# Fitting an antibody to a MADS-box domain

This site on a flowering-plant MADS-box domain-containing protein asks an antibody to handle two kinds of chemistry at once. Its helices present charged arginine and glutamate side chains, while its strands mix greasy residues with lysine, asparagine and backbone groups that can take hydrogen bonds.

Target sequence: MAGKRERIAIRRIDNLAARQVTFSKRRRGLFKKAEELSILCDAEVGLVVFSATGKLFNFASSRT

Starting antibody Fv: VH: EVQLQQSGAELVRAGSSVKMSCKASGYTSTLSVTNWVKQRPGQGLEWIGYINHYLGTTKYNEKFKGKTTLTVDKSSSTAYMQLRSLTSEDSAVYFCARQEVVAPTNGLEYWGQGTTLTVSS VL: DIQMTQTTSSLSASLGDRVTISCRASQDVYKMLNWYQQKPDGTVSLLIYYSYSLYSGVPSRFSGSGSGTDYSLTISNLEQEDIATYFCQQTDSETDTFGGGTKLEIK

A model of the two together, with the target as the first chain:
Amino acid sequence: MAGKRERIAIRRIDNLAARQVTFSKRRRGLFKKAEELSILCDAEVGLVVFSATGKLFNFASSRT
Amino acid sequence: EVQLQQSGAELVRAGSSVKMSCKASGYTSTLSVTNWVKQRPGQGLEWIGYINHYLGTTKYNEKFKGKTTLTVDKSSSTAYMQLRSLTSEDSAVYFCARQEVVAPTNGLEYWGQGTTLTVSS
Amino acid sequence: DIQMTQTTSSLSASLGDRVTISCRASQDVYKMLNWYQQKPDGTVSLLIYYSYSLYSGVPSRFSGSGSGTDYSLTISNLEQEDIATYFCQQTDSETDTFGGGTKLEIK
Repeated sequence: MAGKRERIAIRRIDNLAARQVTFSKRRRGLFKKAEELSILCDAEVGLVVFSATGKLFNFASSRT
Repeated sequence: EVQLQQSGAELVRAGSSVKMSCKASGYTSTLSVTNWVKQRPGQGLEWIGYINHYLGTTKYNEKFKGKTTLTVDKSSSTAYMQLRSLTSEDSAVYFCARQEVVAPTNGLEYWGQGTTLTVSS
Repeated sequence: DIQMTQTTSSLSASLGDRVTISCRASQDVYKMLNWYQQKPDGTVSLLIYYSYSLYSGVPSRFSGSGSGTDYSLTISNLEQEDIATYFCQQTDSETDTFGGGTKLEIK
């Protein structure tokens, strides 16, 4: 089989435990990027994320 | 600005149930999450659980599963917590604390004044 | 569950002092760490969120820092109104956990 790097497919994770682990990892990465954007570029950033169980995760780059 | 008013102090007998309320006024939204927190006399804060007003979903601290039921009345912006099978260990101040989507912090931004529960033998 | 430890349960300081209150998590909480003030009358309010972000209306003498498992709250130029108990809280997991609290008194 000729080797090409396959595209990463984004599809729903069916296993609930794996889905929650992936959510936590991806949410942490998203919040880290938001923090970096705020600090590196002096951007005002706000994020609102609900988990599948309804937990509210917020990030806001507040400066006093 | 959201303000939370909790129901008044309760004195109840062991073995009974109690239902306390947390009414929001000011700006209110269905995209809110109400958390409940227990504080026994001279002790710290203990998280009980939350209810998501929009989804209707709940999450409980395992210690409070079976003890606690969280509900919400969206039309009145009022959250409720029912405690059952009361013992002296349930004597505490109970706080509600609300997160609003439009005030994007990852903290509990708005707190009620607390409801004192005393369970008598 | 993630355990949150505030090893100092009470602390005394003089007006004008700089005070630091510590909080340690049993595992990384990825800066999902908040600080609360509980006044003697029982009133609870948010001070700091996301480890270092100052909540609206909170005096600038309050600051937060830390990452990983170690976090701190600093009060510069201590004032009488700062008599309170201070709690940390992690919100990284599906469940929240508070620290045991640090009671601050003015000498």

Residues are numbered sequentially along each chain, not by an antibody scheme. All structures are computed, and each change in binding reflects how a predictive model rates that variant's interface, not a measurement. Each mutant is built on the working design, meaning the best one so far.

## The light chain and the basic residues

The first mutant is light-chain D92F. This CDR-L3 aspartate forms salt bridges with target R27 and R28, and its backbone hydrogen-bonds to R27. The variant's predicted engagement with the target fades. The model cannot settle on a placement for the antibody, so there are no new contacts to read. The likely cost is the lost charge pairing.

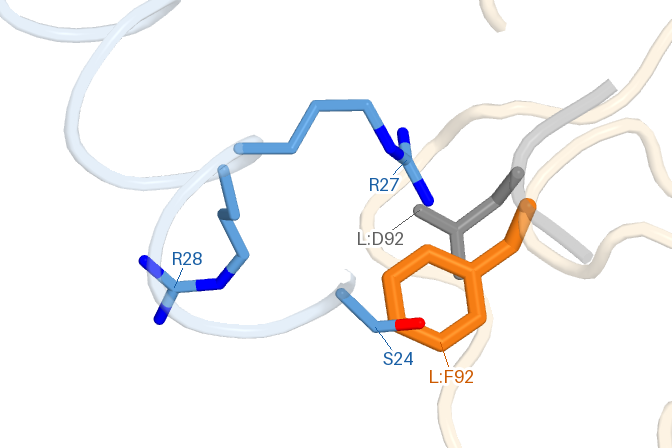
Light-chain D92F near target S24, R27 and R28, with the old side chain gray, the new one orange and target residues blue. Dashes in these pictures mark polar contacts in a single prediction; only those that persist from model to model count as bonds in the text.

Light-chain D92F/T95Y repeats that substitution and also replaces a threonine that only grazes target K55. Bottom line: poorer predicted binding. Again the placement is uncertain. Tyrosine does not rescue D92F, and its own effect is unknown.

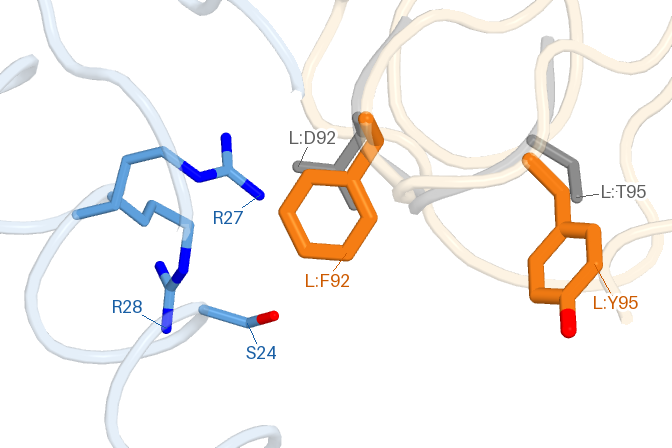
Light-chain D92F, from the D92F/T95Y mutant, with target S24, R27 and R28.

Heavy-chain Q99M comes with light-chain Y30S. The glutamine rests against target L56, and the tyrosine against target R28. Grafting the pair onto the working design leaves its predicted grip about unchanged. Methionine and serine keep those same partners, while light-chain M32 shifts from target F57 to R27. The ring at position 30 seems dispensable, at least in this pairing.

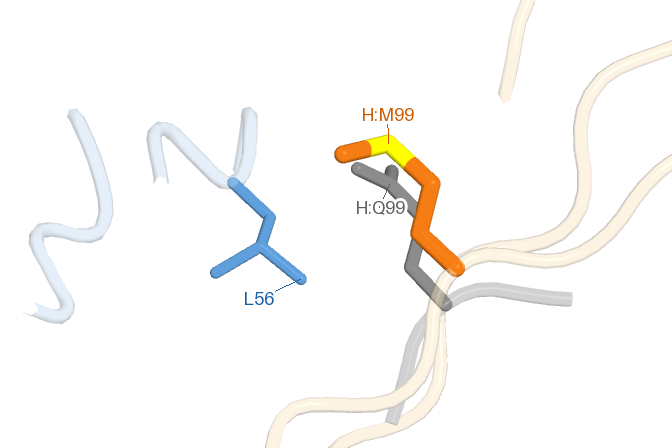
Heavy-chain Q99M beside target L56.

Light-chain Y30D/D96Y changes the tyrosine next to target R28 and the aspartate that forms a salt bridge with target K55. Predicted binding worsens, and no reliable complex emerges. Losing the lysine's partner is a plausible cause, but the new acid at position 30 could also contribute.

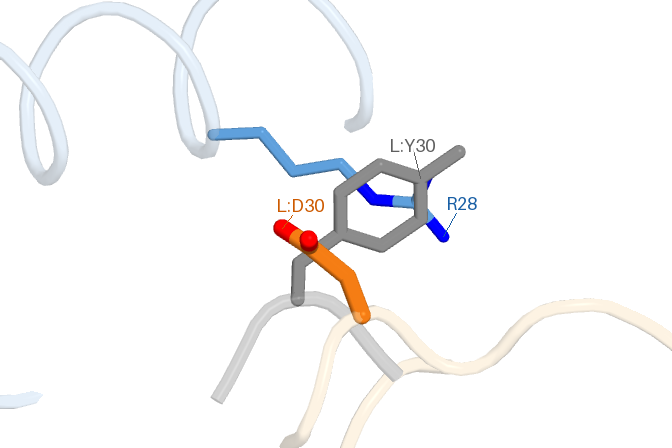
Light-chain Y30D beside target R28.

Light-chain T91M replaces a threonine whose backbone hydrogen-bonds to target K55. Computed affinity turns out about the same. Methionine only brushes target K55 and F57. Light-chain S93 loses its backbone bond to K55 and light-chain M32 leaves F57, while light-chain E94 settles against K55. With the salt bridge from light-chain D96 still present, these neighboring bonds appear negotiable.

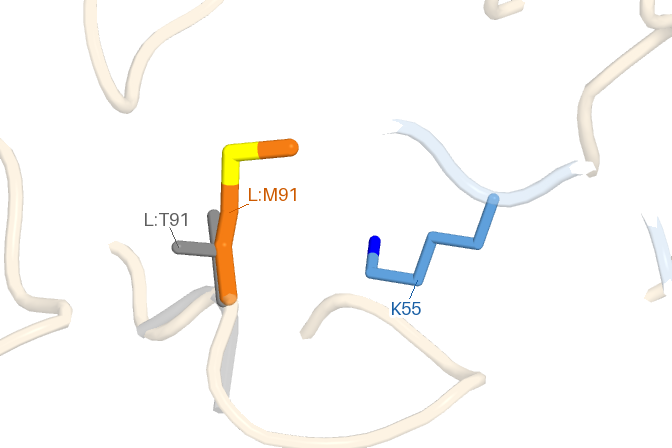
Light-chain T91M beside target K55.

## Around the target's hairpin

Heavy-chain E100Q is paired with light-chain E94L. The former glutamate lightly touches target N58, and the latter hydrogen-bonds to target S51 and T53, at the turn between two strands. Predicted engagement remains roughly steady. The glutamine stays peripheral, while the leucine finds target Q20, F23 and F57. Nonpolar contact may be compensating for the lost hydrogen bonds.

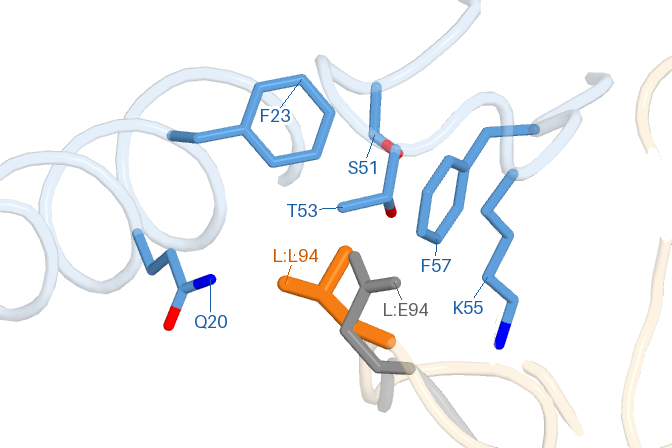
Light-chain E94L with target Q20, F23, S51, T53, K55 and F57.

Heavy-chain L31F and light-chain Y49F alter a leucine that just reaches target F50 and a framework tyrosine with no lasting target contact. The net result is essentially unaffected binding in the model. Heavy-chain F31 still only skims F50, and light-chain F49 meets target A60, apparently too small a gain to matter.

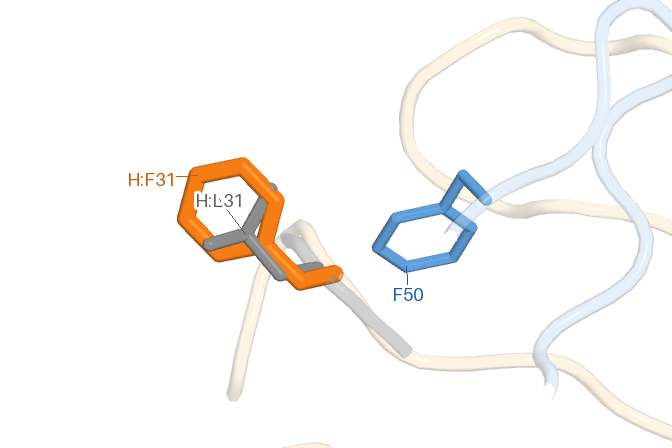
Heavy-chain L31F beside target F50.

Light-chain Y30E changes the tyrosine against target R28 on its own. Adding it loosens the working design's predicted grip. Glutamate still lies against R28 but forms no salt bridge, and the contacts don't explain the drop. Serine was tolerated here while both acid-bearing mutants fell, so extra negative charge may be unwelcome, perhaps because light-chain D92 already pairs with that arginine.

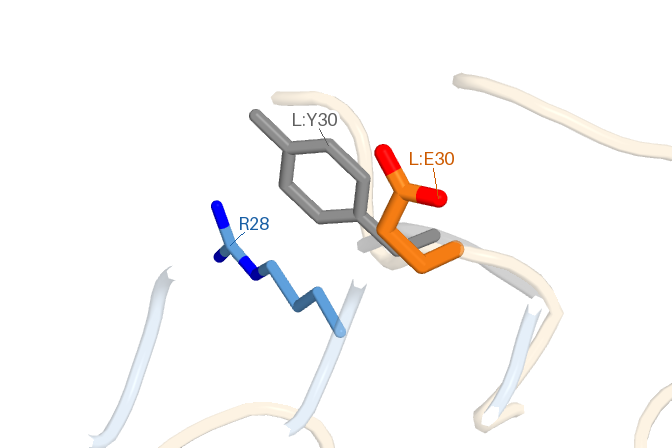
Light-chain Y30E beside target R28.

In heavy-chain Y50D/V101I, the tyrosine being replaced hydrogen-bonds to target T53 and the K55 backbone and lies over G54 and K55. The valine touches target V48, F50 and L56. Predicted binding holds. Aspartate forms a salt bridge with K55, and isoleucine keeps V48 and F50 but not L56. Heavy-chain N52 and T57 lose their bonds to the turn, so the new charge pair may be offsetting a sizeable loss. None of the substitutions so far is kept.

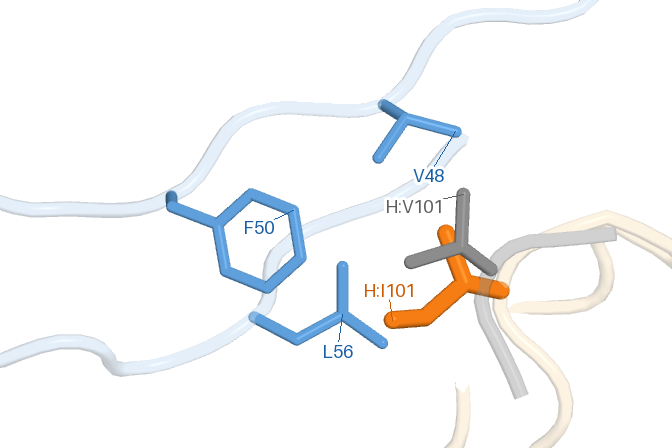
Heavy-chain V101I with target V48, F50 and L56.

Heavy-chain L31Y joins light-chain Y55Q. The leucine has only glancing contact with target F50, and the light-chain tyrosine has no steady target partner. Computed affinity comes out higher, and this becomes the working design. Heavy-chain Y31 now sits firmly against F50, light-chain Q55 stays clear of the target, and light-chain T91 gains a hydrogen bond to target K55. The closer ring contact is a plausible reason. However, phenylalanine did not achieve it, so aromaticity alone seems insufficient, and Y55Q may contribute indirectly.

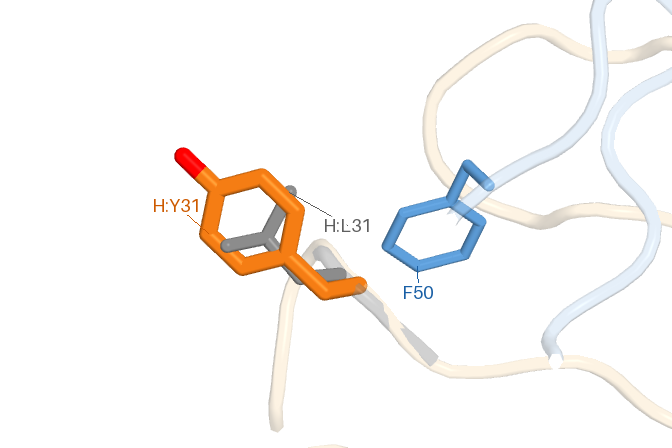
Heavy-chain L31Y beside target F50.

## CDR-H3 and the target's strands

Heavy-chain P104I comes with light-chain Y52N. In the working design, the proline rests on target N58, and the tyrosine both contacts and hydrogen-bonds to target E35. This variant's engagement is predicted to weaken. Isoleucine touches target A60 instead, asparagine has no steady partner, and light-chain K31 and Y50 lose their packing against E35. Either that loss or the removal of proline's rigidity could be responsible.

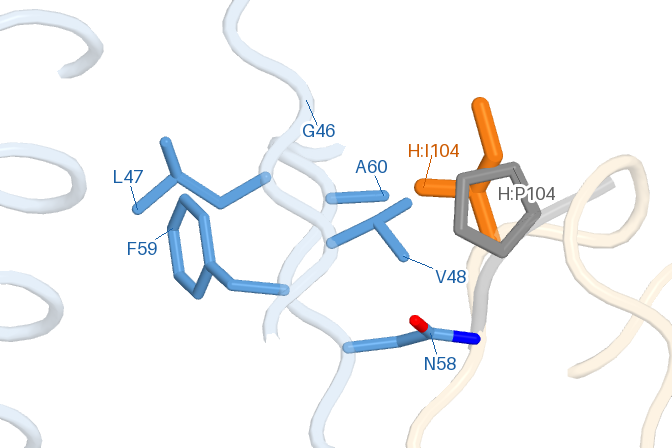
Heavy-chain P104I with target G46, L47, V48, N58, F59 and A60.

Heavy-chain Y31I/P104V replaces the tyrosine on target F50 and the same proline on target N58. The upshot is poorer modelled binding. Isoleucine still contacts F50, valine moves to target A60, and light-chain K31 again comes away from target E35. Both mutants lacking the proline decline, which suggests that it shapes the loop usefully, though neither isolates it.

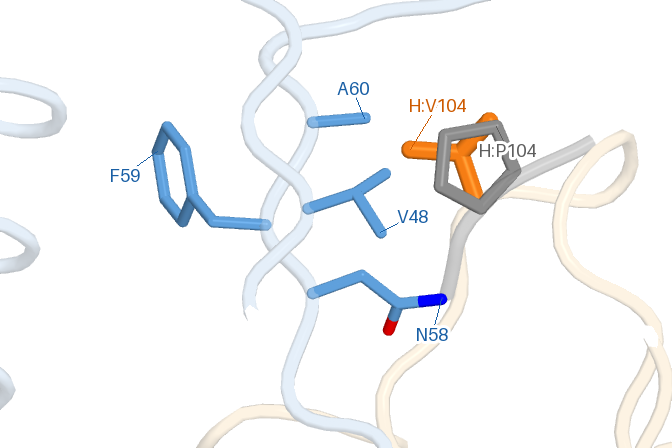
Heavy-chain P104V with target V48, N58, F59 and A60.

Heavy-chain N106Q/E109Y changes an asparagine that grazes target F31 and N58, and a glutamate with no stable target contact. Grafting these on improves the predicted grip, and both are carried forward. Heavy-chain Q106 and light-chain Y49 now meet target A60, while the new tyrosine stays off the target. Heavy-chain V101 leaves target L56, heavy-chain P104 leaves target N58, and light-chain T91 gives up its added bond. The loop may be seating differently, but these trades don't clearly explain the gain or assign it to either substitution.

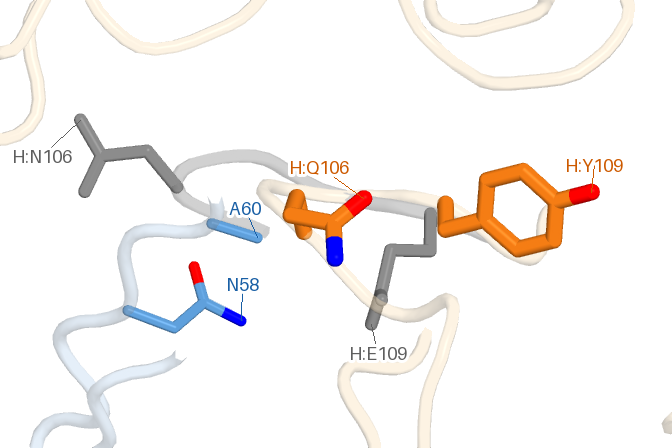
Heavy-chain N106Q/E109Y with target N58 and A60, the old binder laid onto the new pose.

Heavy-chain G107V gives a side chain to a glycine that hardly reaches target N58. Predicted binding improves, and the valine enters the working design. It nestles against N58, while heavy-chain P104 gains a backbone-to-backbone hydrogen bond with target L47 and heavy-chain T105 meets target G46. Heavy-chain Q106 leaves target A60, and light-chain M32 loses contact with target F31. Here a single substitution earns the credit. A compact, branched side chain probably fills space and steadies the loop against the strand.

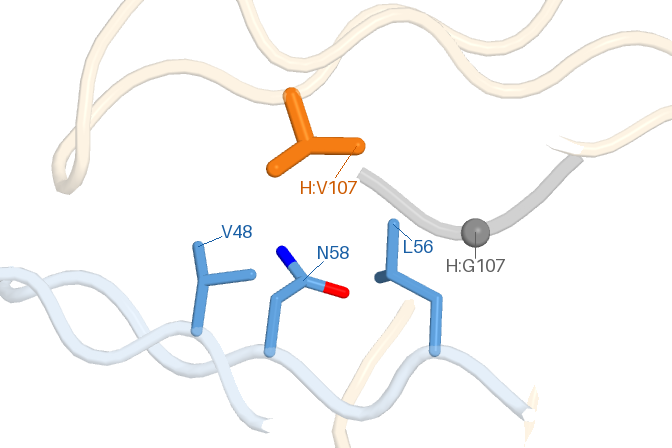
Heavy-chain G107V with target V48, L56 and N58, the old binder laid onto the new pose.

Heavy-chain V107Y with light-chain D92E enlarges both the valine on target N58 and the aspartate paired with target R27 and R28. Expected affinity ends up lower, so neither is kept. Tyrosine still touches N58, but the loop's contacts with target L47 and G46 disappear. Glutamate keeps the salt bridges but loses the backbone bond to R27. Either side chain may be too long for its place.

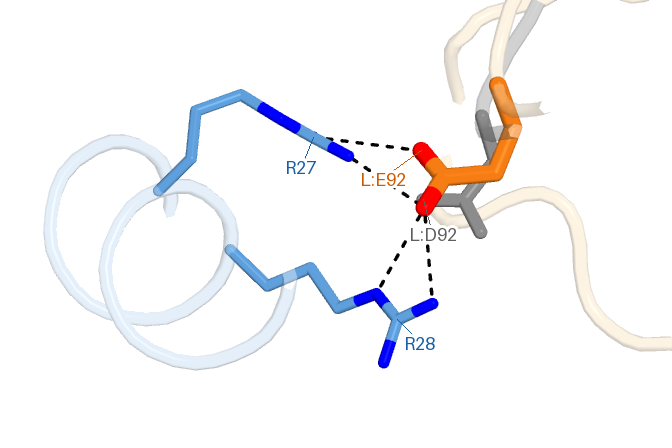
Light-chain D92E with target R27 and R28.

## What the target wants

The best design carries heavy-chain L31Y/N106Q/G107V/E109Y and light-chain Y55Q. Its predicted binding is far better than the starting antibody's, and its interface is modelled with confidence.

Final sequence: VH: EVQLQQSGAELVRAGSSVKMSCKASGYTSTYSVTNWVKQRPGQGLEWIGYINHYLGTTKYNEKFKGKTTLTVDKSSSTAYMQLRSLTSEDSAVYFCARQEVVAPTQVLYYWGQGTTLTVSS VL: DIQMTQTTSSLSASLGDRVTISCRASQDVYKMLNWYQQKPDGTVSLLIYYSYSLQSGVPSRFSGSGSGTDYSLTISNLEQEDIATYFCQQTDSETDTFGGGTKLEIK

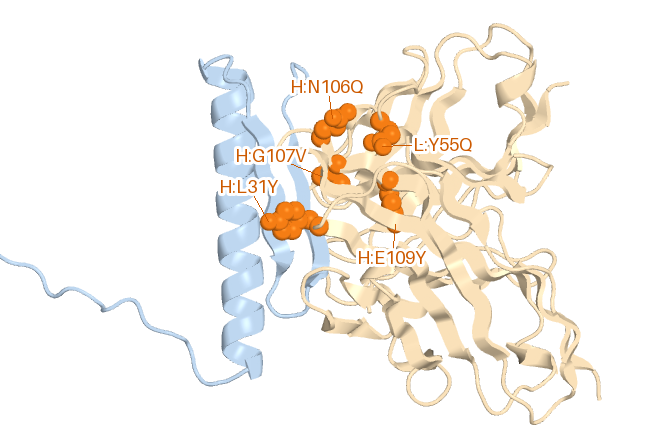
The final complex, with the target pale blue, the binder pale orange and side chains that differ from the start as orange spheres.

On the charged side, the predictions favor aspartate at light-chain 92 for target R27 and R28. They also support keeping light-chain D96 for target K55 and light-chain Y52, alongside K31 and Y50, for target E35, though that evidence comes from paired substitutions.

On the strands, they favor tyrosine at heavy-chain 31 against target F50, proline at heavy-chain 104 beside target G46 and L47, and compact valine at heavy-chain 107 against target N58. Heavy-chain Y50, N52 and T57 hydrogen-bond to the target's turn, although a salt bridge there appears to be a workable alternative.

The predictions argue against removing the charge at light-chain 92 or adding an acid at light-chain 30. More tentatively, they disfavor replacing the CDR-H3 proline or putting a bulky ring at heavy-chain 107.